Interviewer: The target is a regulator from Vibrionaceae, with this sequence: MKYNQMTNNYFFRFYKCGLSVEKTAELCFKTVRQVNNWDGGAEIPPECRRLMRMYCERKLGLGDNWKGFYIVKNRLRLPTGRELEPQQILTAIALLEIESDSDKKTLTKLMRLVRAISKIKVI

The starting binder is a nanobody: ELQLVESGGGLVQAGGSLTVSCAASGFTIGSESFGWSRQAPGKERELVAGINSDDRTDYADTVKGRFTISRDNAKNTLYLQMNSLKPEDTAMYYCARHVEVEDSDSFIVYWGQGTQVTVSG

Structure prediction before any mutation:
């Protein structure tokens, strides 16, 4: 099977990192022609490859379960468009962890703490 | 078994439009990476369009502005809308699933069987 100019470098840039040729050139302080050469099989300089990987860290994942999840202005943006602060995420996790019917007193205490936490910033 | 099945190919006049489809079975298309490639008689297979996991798209210069790649997760199907078709667009069109090899910058490509598009005139 032949890759039609679709080299591993092209797959790395477009499919893994999600970068246009123009953005890659800007990020790496290179020309568009140099980035096109990488797509054609020329070696990506190690420092450029690292910059591209660090840029793609802003995405939470490339699989189905992370589609539409982004970090925007220090908030988690959901696929629905809703943005959550870290404290909201921590509170939701705490609520999920109190699902034992055998501990009604603990549940009541946690519900009271959840209400209190809504006014406290998470460090 | 995992399969990609192309359909919607056919004969169309120059200047016309055609949509080809790629149905996935045995796996959920989701936000995986896919593409369309084509192979004309006597030529090597070439990239036509790609769609990454963030739904960003890329196109070969020869089809930019005329072709549109998209996916419909509800139908588990990848599409290629082809407008303003030219005789040079005559080829066998293949959809492809691009799977990243973990711990490497390499990808494995899984091809469909292809669907023929013929542009006359």
């Amino acid at each position: 099977m032949k890759y039609n100019q679709m080299t591993n470098n092209y797959f790395f840039r477009f499919y893994k990192c999600g970068l246009s040729v123009e953005k890659t050139a800007e990020l790496c302080f290179k020309t568009v022609r140099q980035v096109n050469n990488w797509d054609g099989g020329a070696e990506i300089p190690p420092e450029c490859r690292r910059l591209m990987r660090m840029y793609c860290e802003r995405k939470l994942g490339l699989g189905d379960n992370w589609k539409g999840f982004y970090i925007v202005k220090n908030r988690l943006r959901l696929p629905t468009g809703r943005e959550l602060e870290p404290q909201q995420i921590l509170t939701a996790i705490a609520l999920l962890e109190i699902e034992s019917d055998s501990d009604k007193k603990t549940l009541t205490k946690l519900m009271r703490l959840v209400r209190a936490i809504s006014k406290i910033k998470v460090i | 078994e995992l399969q990609l099945v192309e359909s919607g190919g056919g004969l169309v006049q120059a200047g016309g439009s055609l949509t080809v489809s790629c149905a996935a079975s045995g796996f959920t298309i989701g936000s995986e990476s896919f593409g369309w490639s084509r192979q004309a008689p006597g030529k090597e297979r070439e990239l036509v369009a790609g769609i990454n996991s963030d739904d960003r798209t890329d196109y070969a210069d020869t089809v930019k502005g005329r072709f549109t790649i998209s996916r419909d997760n509800a139908k588990n199907t990848l599409y290629l809308q082809m407008n303003s078709l030219k005789p040079e667009d005559t080829a066998m069109y293949y959809c492809a699933r691009h799977v990243e090899v973990e711990d490497s910058d390499s990808f494995i490509v899984y091809w469909g069987q292809g669907t023929q598009v013929t542009v006359s005139g």

Where do they meet?

Designer: Mainly along a target helix bearing the aromatic residues Y10, F11, F12, F14 and Y15, with positively charged K16, R49 and R53 nearby. All three CDR loops and some of the binder's framework take part. Numbering is sequential along each chain. Every structure and every change in binding here is a computed prediction, unconfirmed by measurement.

Interviewer: What does H98Y do in CDR3?

Designer: Predicted affinity is much higher, and this variant becomes the working design. The histidine rests against target F11 and Y15 and hydrogen-bonds to Y15. Tyrosine keeps both neighbours without that bond, so its larger ring may simply suit this aromatic patch. The pose also shifts: binder E46 and L47 gain hydrogen bonds to target N4, and L47 reaches target M1, which may contribute.

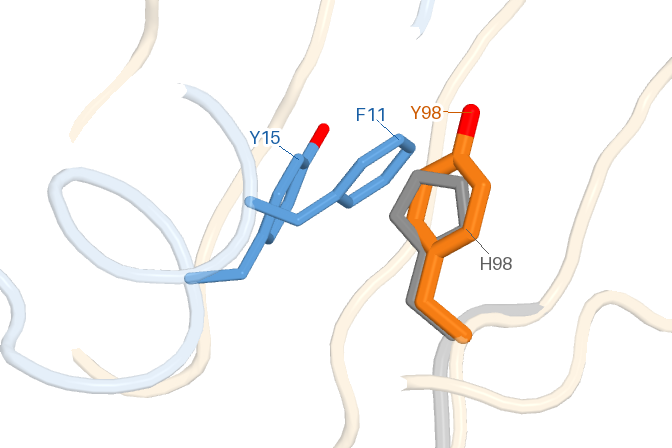
H98Y beside target F11 and Y15, with the old binder laid onto the new pose, the old side chain gray, the new one orange and target residues blue. These views use one predicted model apiece and draw its polar contacts as dashes; some don't hold up in repeat predictions, and the text doesn't count them.

Interviewer: And S104N, in the same loop?

Designer: It gives higher predicted affinity and is kept. Serine only grazes target K16, and asparagine has no lasting partner, so the effect is probably indirect. Binder Y98 gains contact with target M6, and binder D105 a salt bridge to K16, although framework contacts with target N4, M6 and Y10 are lost.

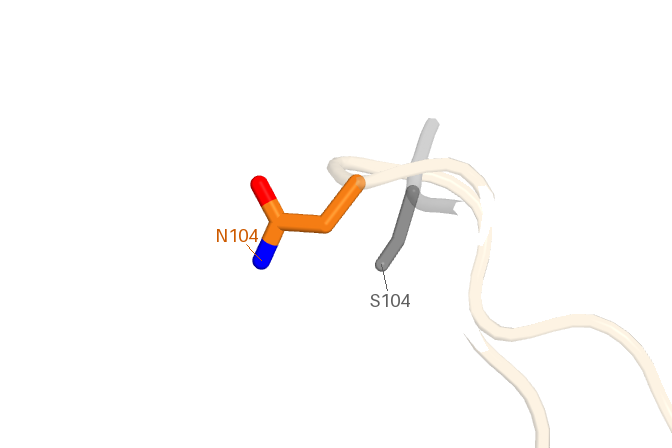
S104N, with the old binder laid onto the new pose and no target residue close enough to draw.

Interviewer: How about D58Y in CDR2?

Designer: Predicted affinity is much lower, so D58 stays. The aspartate lies against target M1 and F14, hydrogen-bonding to the M1 backbone and to Y10. The variant cannot be placed reliably, so its contacts are unknown. A bulky ring plausibly cannot replace a small hydrogen-bond acceptor here.

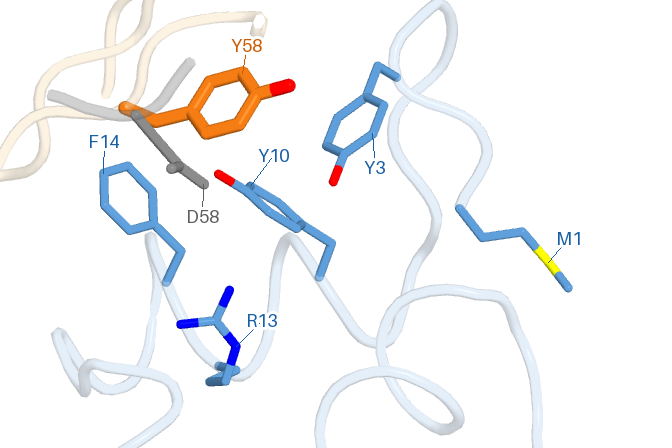
D58Y with target M1, Y3, Y10, R13 and F14.

Interviewer: What happens with R56G, also in CDR2?

Designer: Predicted affinity is about the same, and the edit is not adopted. Arginine hydrogen-bonds to the backbone of target G18, whereas glycine just brushes target F14. That bond appears dispensable.

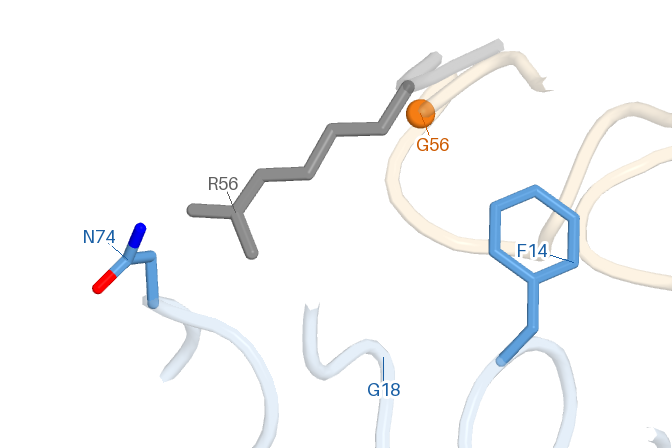
R56G with target F14, G18 and N74.

Interviewer: And S33R in CDR1?

Designer: There is little change in predicted affinity, so serine remains. Both residues sit against target Y15, and in the variant binder R33 and N52 each hydrogen-bond to its backbone. However, binder S53 and D54 lose their links to target K73 and R75, perhaps cancelling the gain.

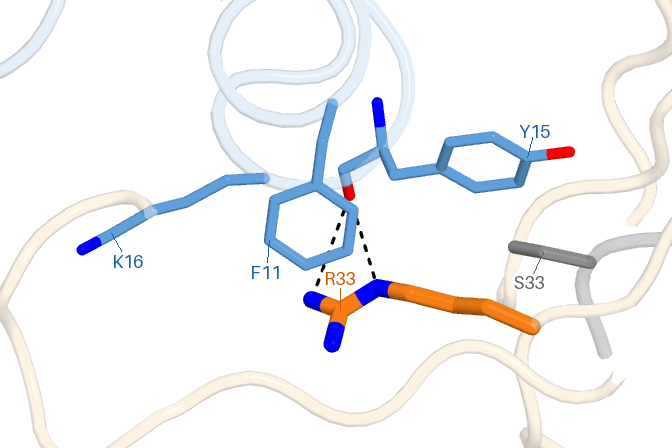
S33R with target F11, Y15 and K16.

Interviewer: What about S106Y in CDR3?

Designer: This variant has far lower predicted affinity and is dropped. Serine makes only glancing contact with target N8 and F11, and with tyrosine no dependable pose emerges. The ring may lack room or disturb the loop, but the contacts don't settle it.

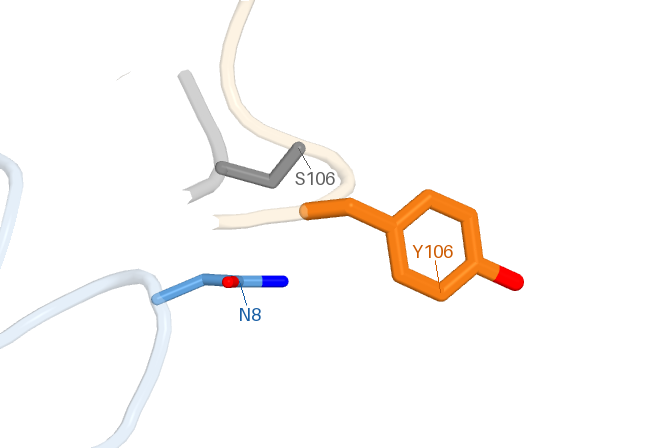
S106Y near target N8, with the variant laid onto the earlier design's pose.

Interviewer: How do G30S and F34L in CDR1 fare together with R56N in CDR2?

Designer: Predicted affinity is higher, and all three enter the working design. Binder position 30 goes from no stable contact to skimming target D64. Position 34 keeps its backbone hydrogen bond to target Y15. Position 56 trades its bond to target G18 for light contact with G18 and F14. Binder E46 also regains its hydrogen bond to target N4. These small changes offer no clear explanation, and no single edit can take the credit.

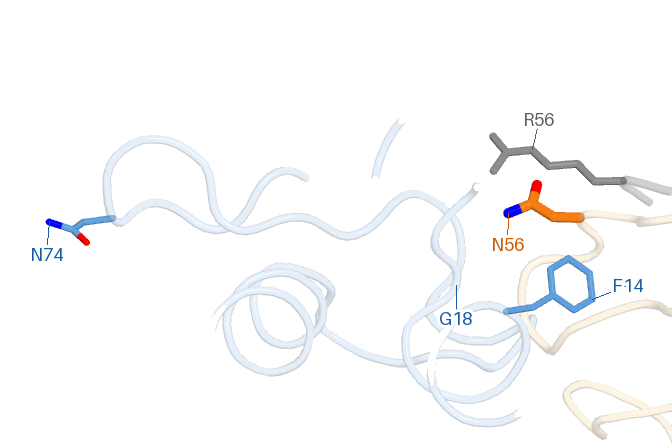
R56N with target F14, G18 and N74.

Interviewer: And I51L and N52D in CDR2, with E100D in CDR3?

Designer: Together they lower predicted affinity, so none is kept. Binder position 51 remains marginal to target F14 and Y15, while position 100 keeps its contact with target F11 and its salt bridge to K16. Position 52 gains a salt bridge to target K73 but loses its hydrogen bond to the F14 backbone. Aspartate lacks asparagine's donor group and puts a charge against aromatic rings. That could be the cost, though the edit is not isolated.

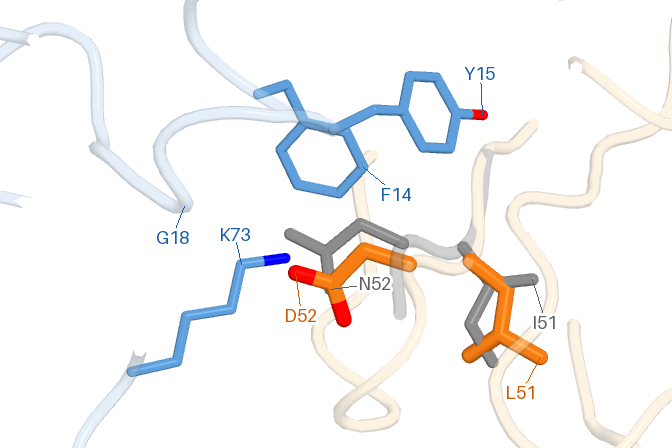
N52D and I51L with target F14, Y15, G18 and K73.

Interviewer: What about L34W, T57M and F107Q, one in each CDR?

Designer: Predicted affinity comes out lower, and the working design stands. Binder W34 retains the backbone bond to target Y15, and position 57 still only grazes target F14. Binder F107 lies across target M6, T7, N8 and F11, of which glutamine keeps only F11. In the framework, L47 gains target Y10 while E46 stops packing against target N4. Tryptophan's bulk or glutamine's polarity might be responsible, but the three edits can't be separated.

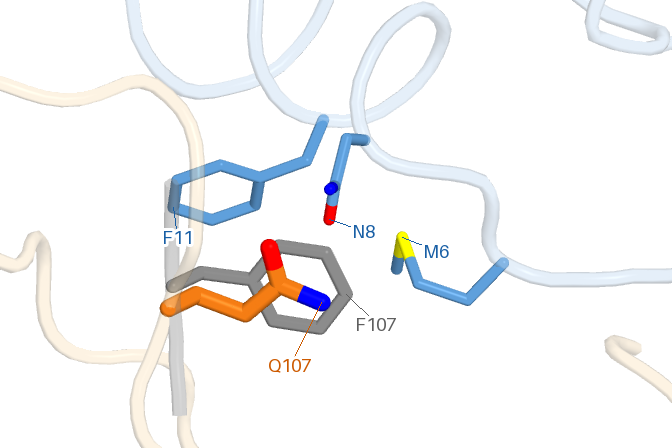
F107Q with target M6, N8 and F11, the old binder laid onto the new pose.

Interviewer: What does S31G do in CDR1?

Designer: It leaves predicted affinity essentially unchanged and is not carried forward. Faint contacts with target L62, G63 and D64 give way to an equally faint one with R75, suggesting a peripheral position.

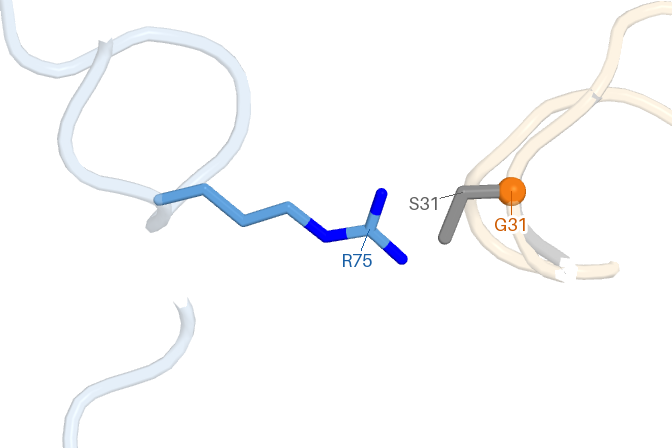
S31G near target R75, with the old binder laid onto the new pose.

Interviewer: And F107A alone, in CDR3?

Designer: Predicted affinity holds about level, and F107 stays. Like glutamine, alanine keeps target F11 and gives up M6, T7 and N8. The ring therefore seems less important than its contacts suggest, and losing them is unlikely by itself to explain the variant containing F107Q.

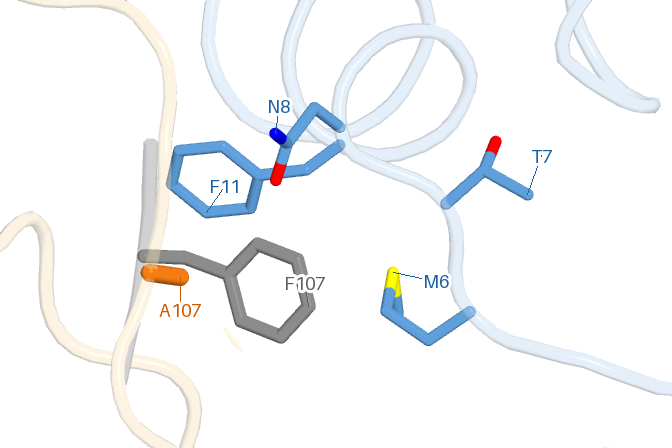
F107A with target M6, T7, N8 and F11.

Interviewer: How does D103E fare in that loop?

Designer: With predicted affinity much the same, it is set aside. Neither acid engages the target steadily. Binder E46 loses its hydrogen bond to target N4 at no evident cost.

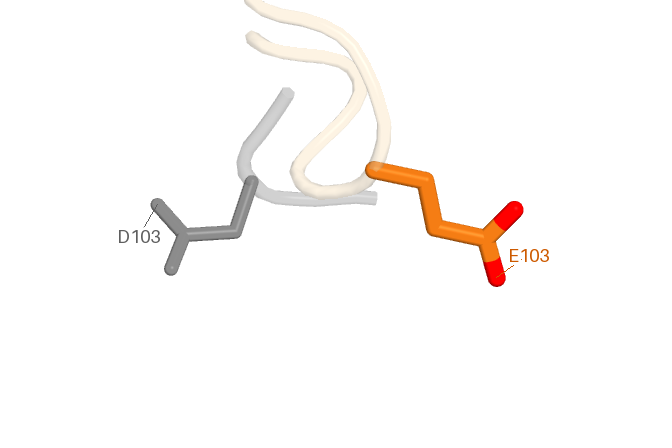
D103E, with the old binder laid onto the new pose and no target residue near enough to show.

Interviewer: What about F107D?

Designer: Predicted affinity is much lower, so phenylalanine is retained. Of the ring's partners, aspartate keeps only target F11, and it adds a salt bridge to target K16. Meanwhile binder D105 loses its contact with target F12 and its bridge to R53. Since alanine is tolerated, the likely problem is the charge: a carboxylate is costly to strip of water beside F11, and it may unsettle an already acidic loop.

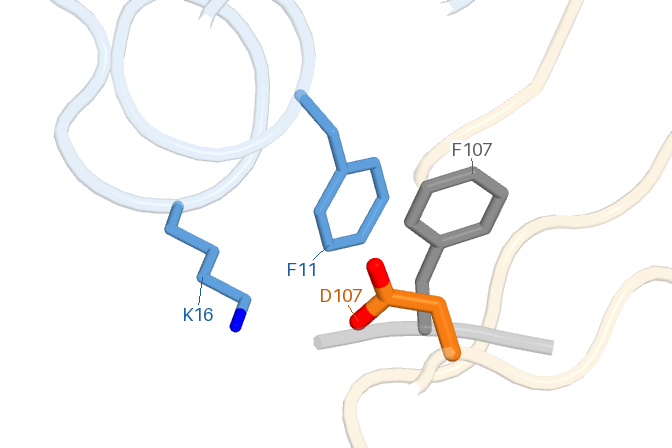
F107D with target F11 and K16, the old binder laid onto the new pose.

Interviewer: And D54G in CDR2?

Designer: Predicted affinity scarcely moves, and the edit is left out. Aspartate forms a salt bridge with target K59, while glycine has no persistent contact. Salt bridges exposed to water often add little, which may apply here.

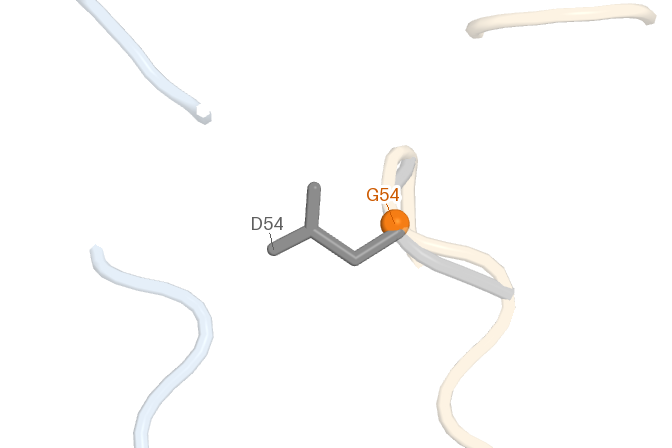
D54G, with the old binder laid onto the new pose and no target residue close enough to draw.

Interviewer: What happens with D105G in CDR3?

Designer: The variant is similar in predicted affinity, so D105 remains. Aspartate rests against target F12 and bridges to K16, R49 and R53, whereas glycine only skims N8, F11 and F12. However, the backbones of binder D103 and N104 gain hydrogen bonds to target R53 and R49, respectively, so the loop may be compensating.

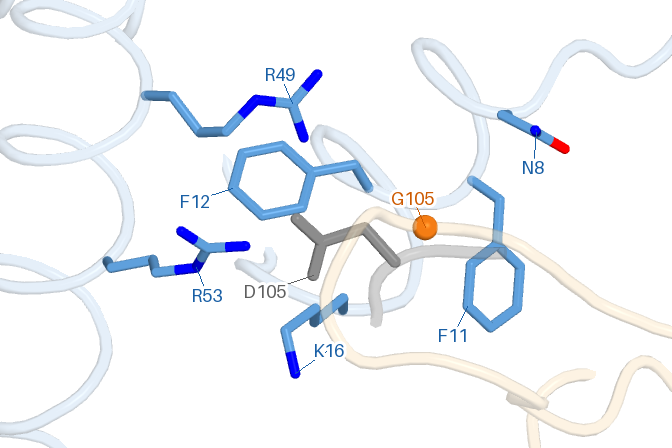
D105G with target N8, F11, F12, K16, R49 and R53.

Interviewer: Which design is best overall?

Designer: The working design carrying G30S, F34L, R56N, H98Y and S104N. Its predicted affinity is much higher than the starting binder's, and its interface is modelled with confidence. Its sequence is: ELQLVESGGGLVQAGGSLTVSCAASGFTISSESLGWSRQAPGKERELVAGINSDDNTDYADTVKGRFTISRDNAKNTLYLQMNSLKPEDTAMYYCARYVEVEDNDSFIVYWGQGTQVTVSG

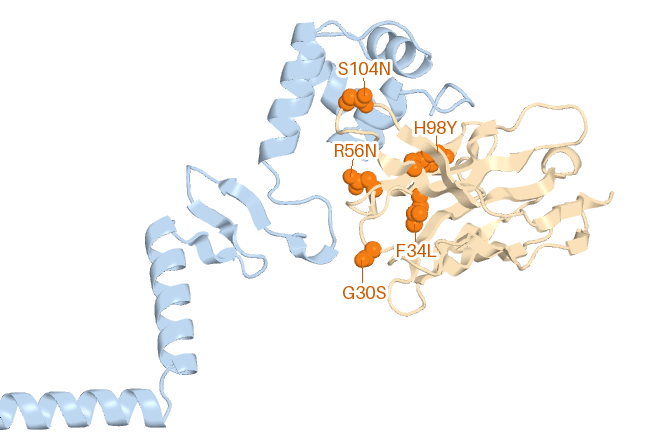
The whole final complex, with the target pale blue, the binder pale orange and side chains that differ from the start as orange spheres.

Interviewer: So what does this target want from a binder?

Designer: The predictions favor covering its aromatic helix, most clearly with tyrosine at binder position 98 against target M6, F11 and Y15. They favor a small hydrogen-bonding aspartate at binder 58 for target M1 and Y10, and less certainly a neutral donor, asparagine, at binder 52 for the target F14 backbone. In support, binder L47 lies along the target's N-terminal stretch, and the backbone of binder L34 holds target Y15. Asparagine at binder 104 seems to help indirectly, while S30, L34 and N56 are favored only as a set.

Binder acids meet the target's positive charges, but D54 and D105 can each be replaced with little predicted effect, as can the F107 ring by alanine. The predictions argue against relying on an added salt bridge, and most strongly against tyrosine at binder 58 or 106 and aspartate at 107.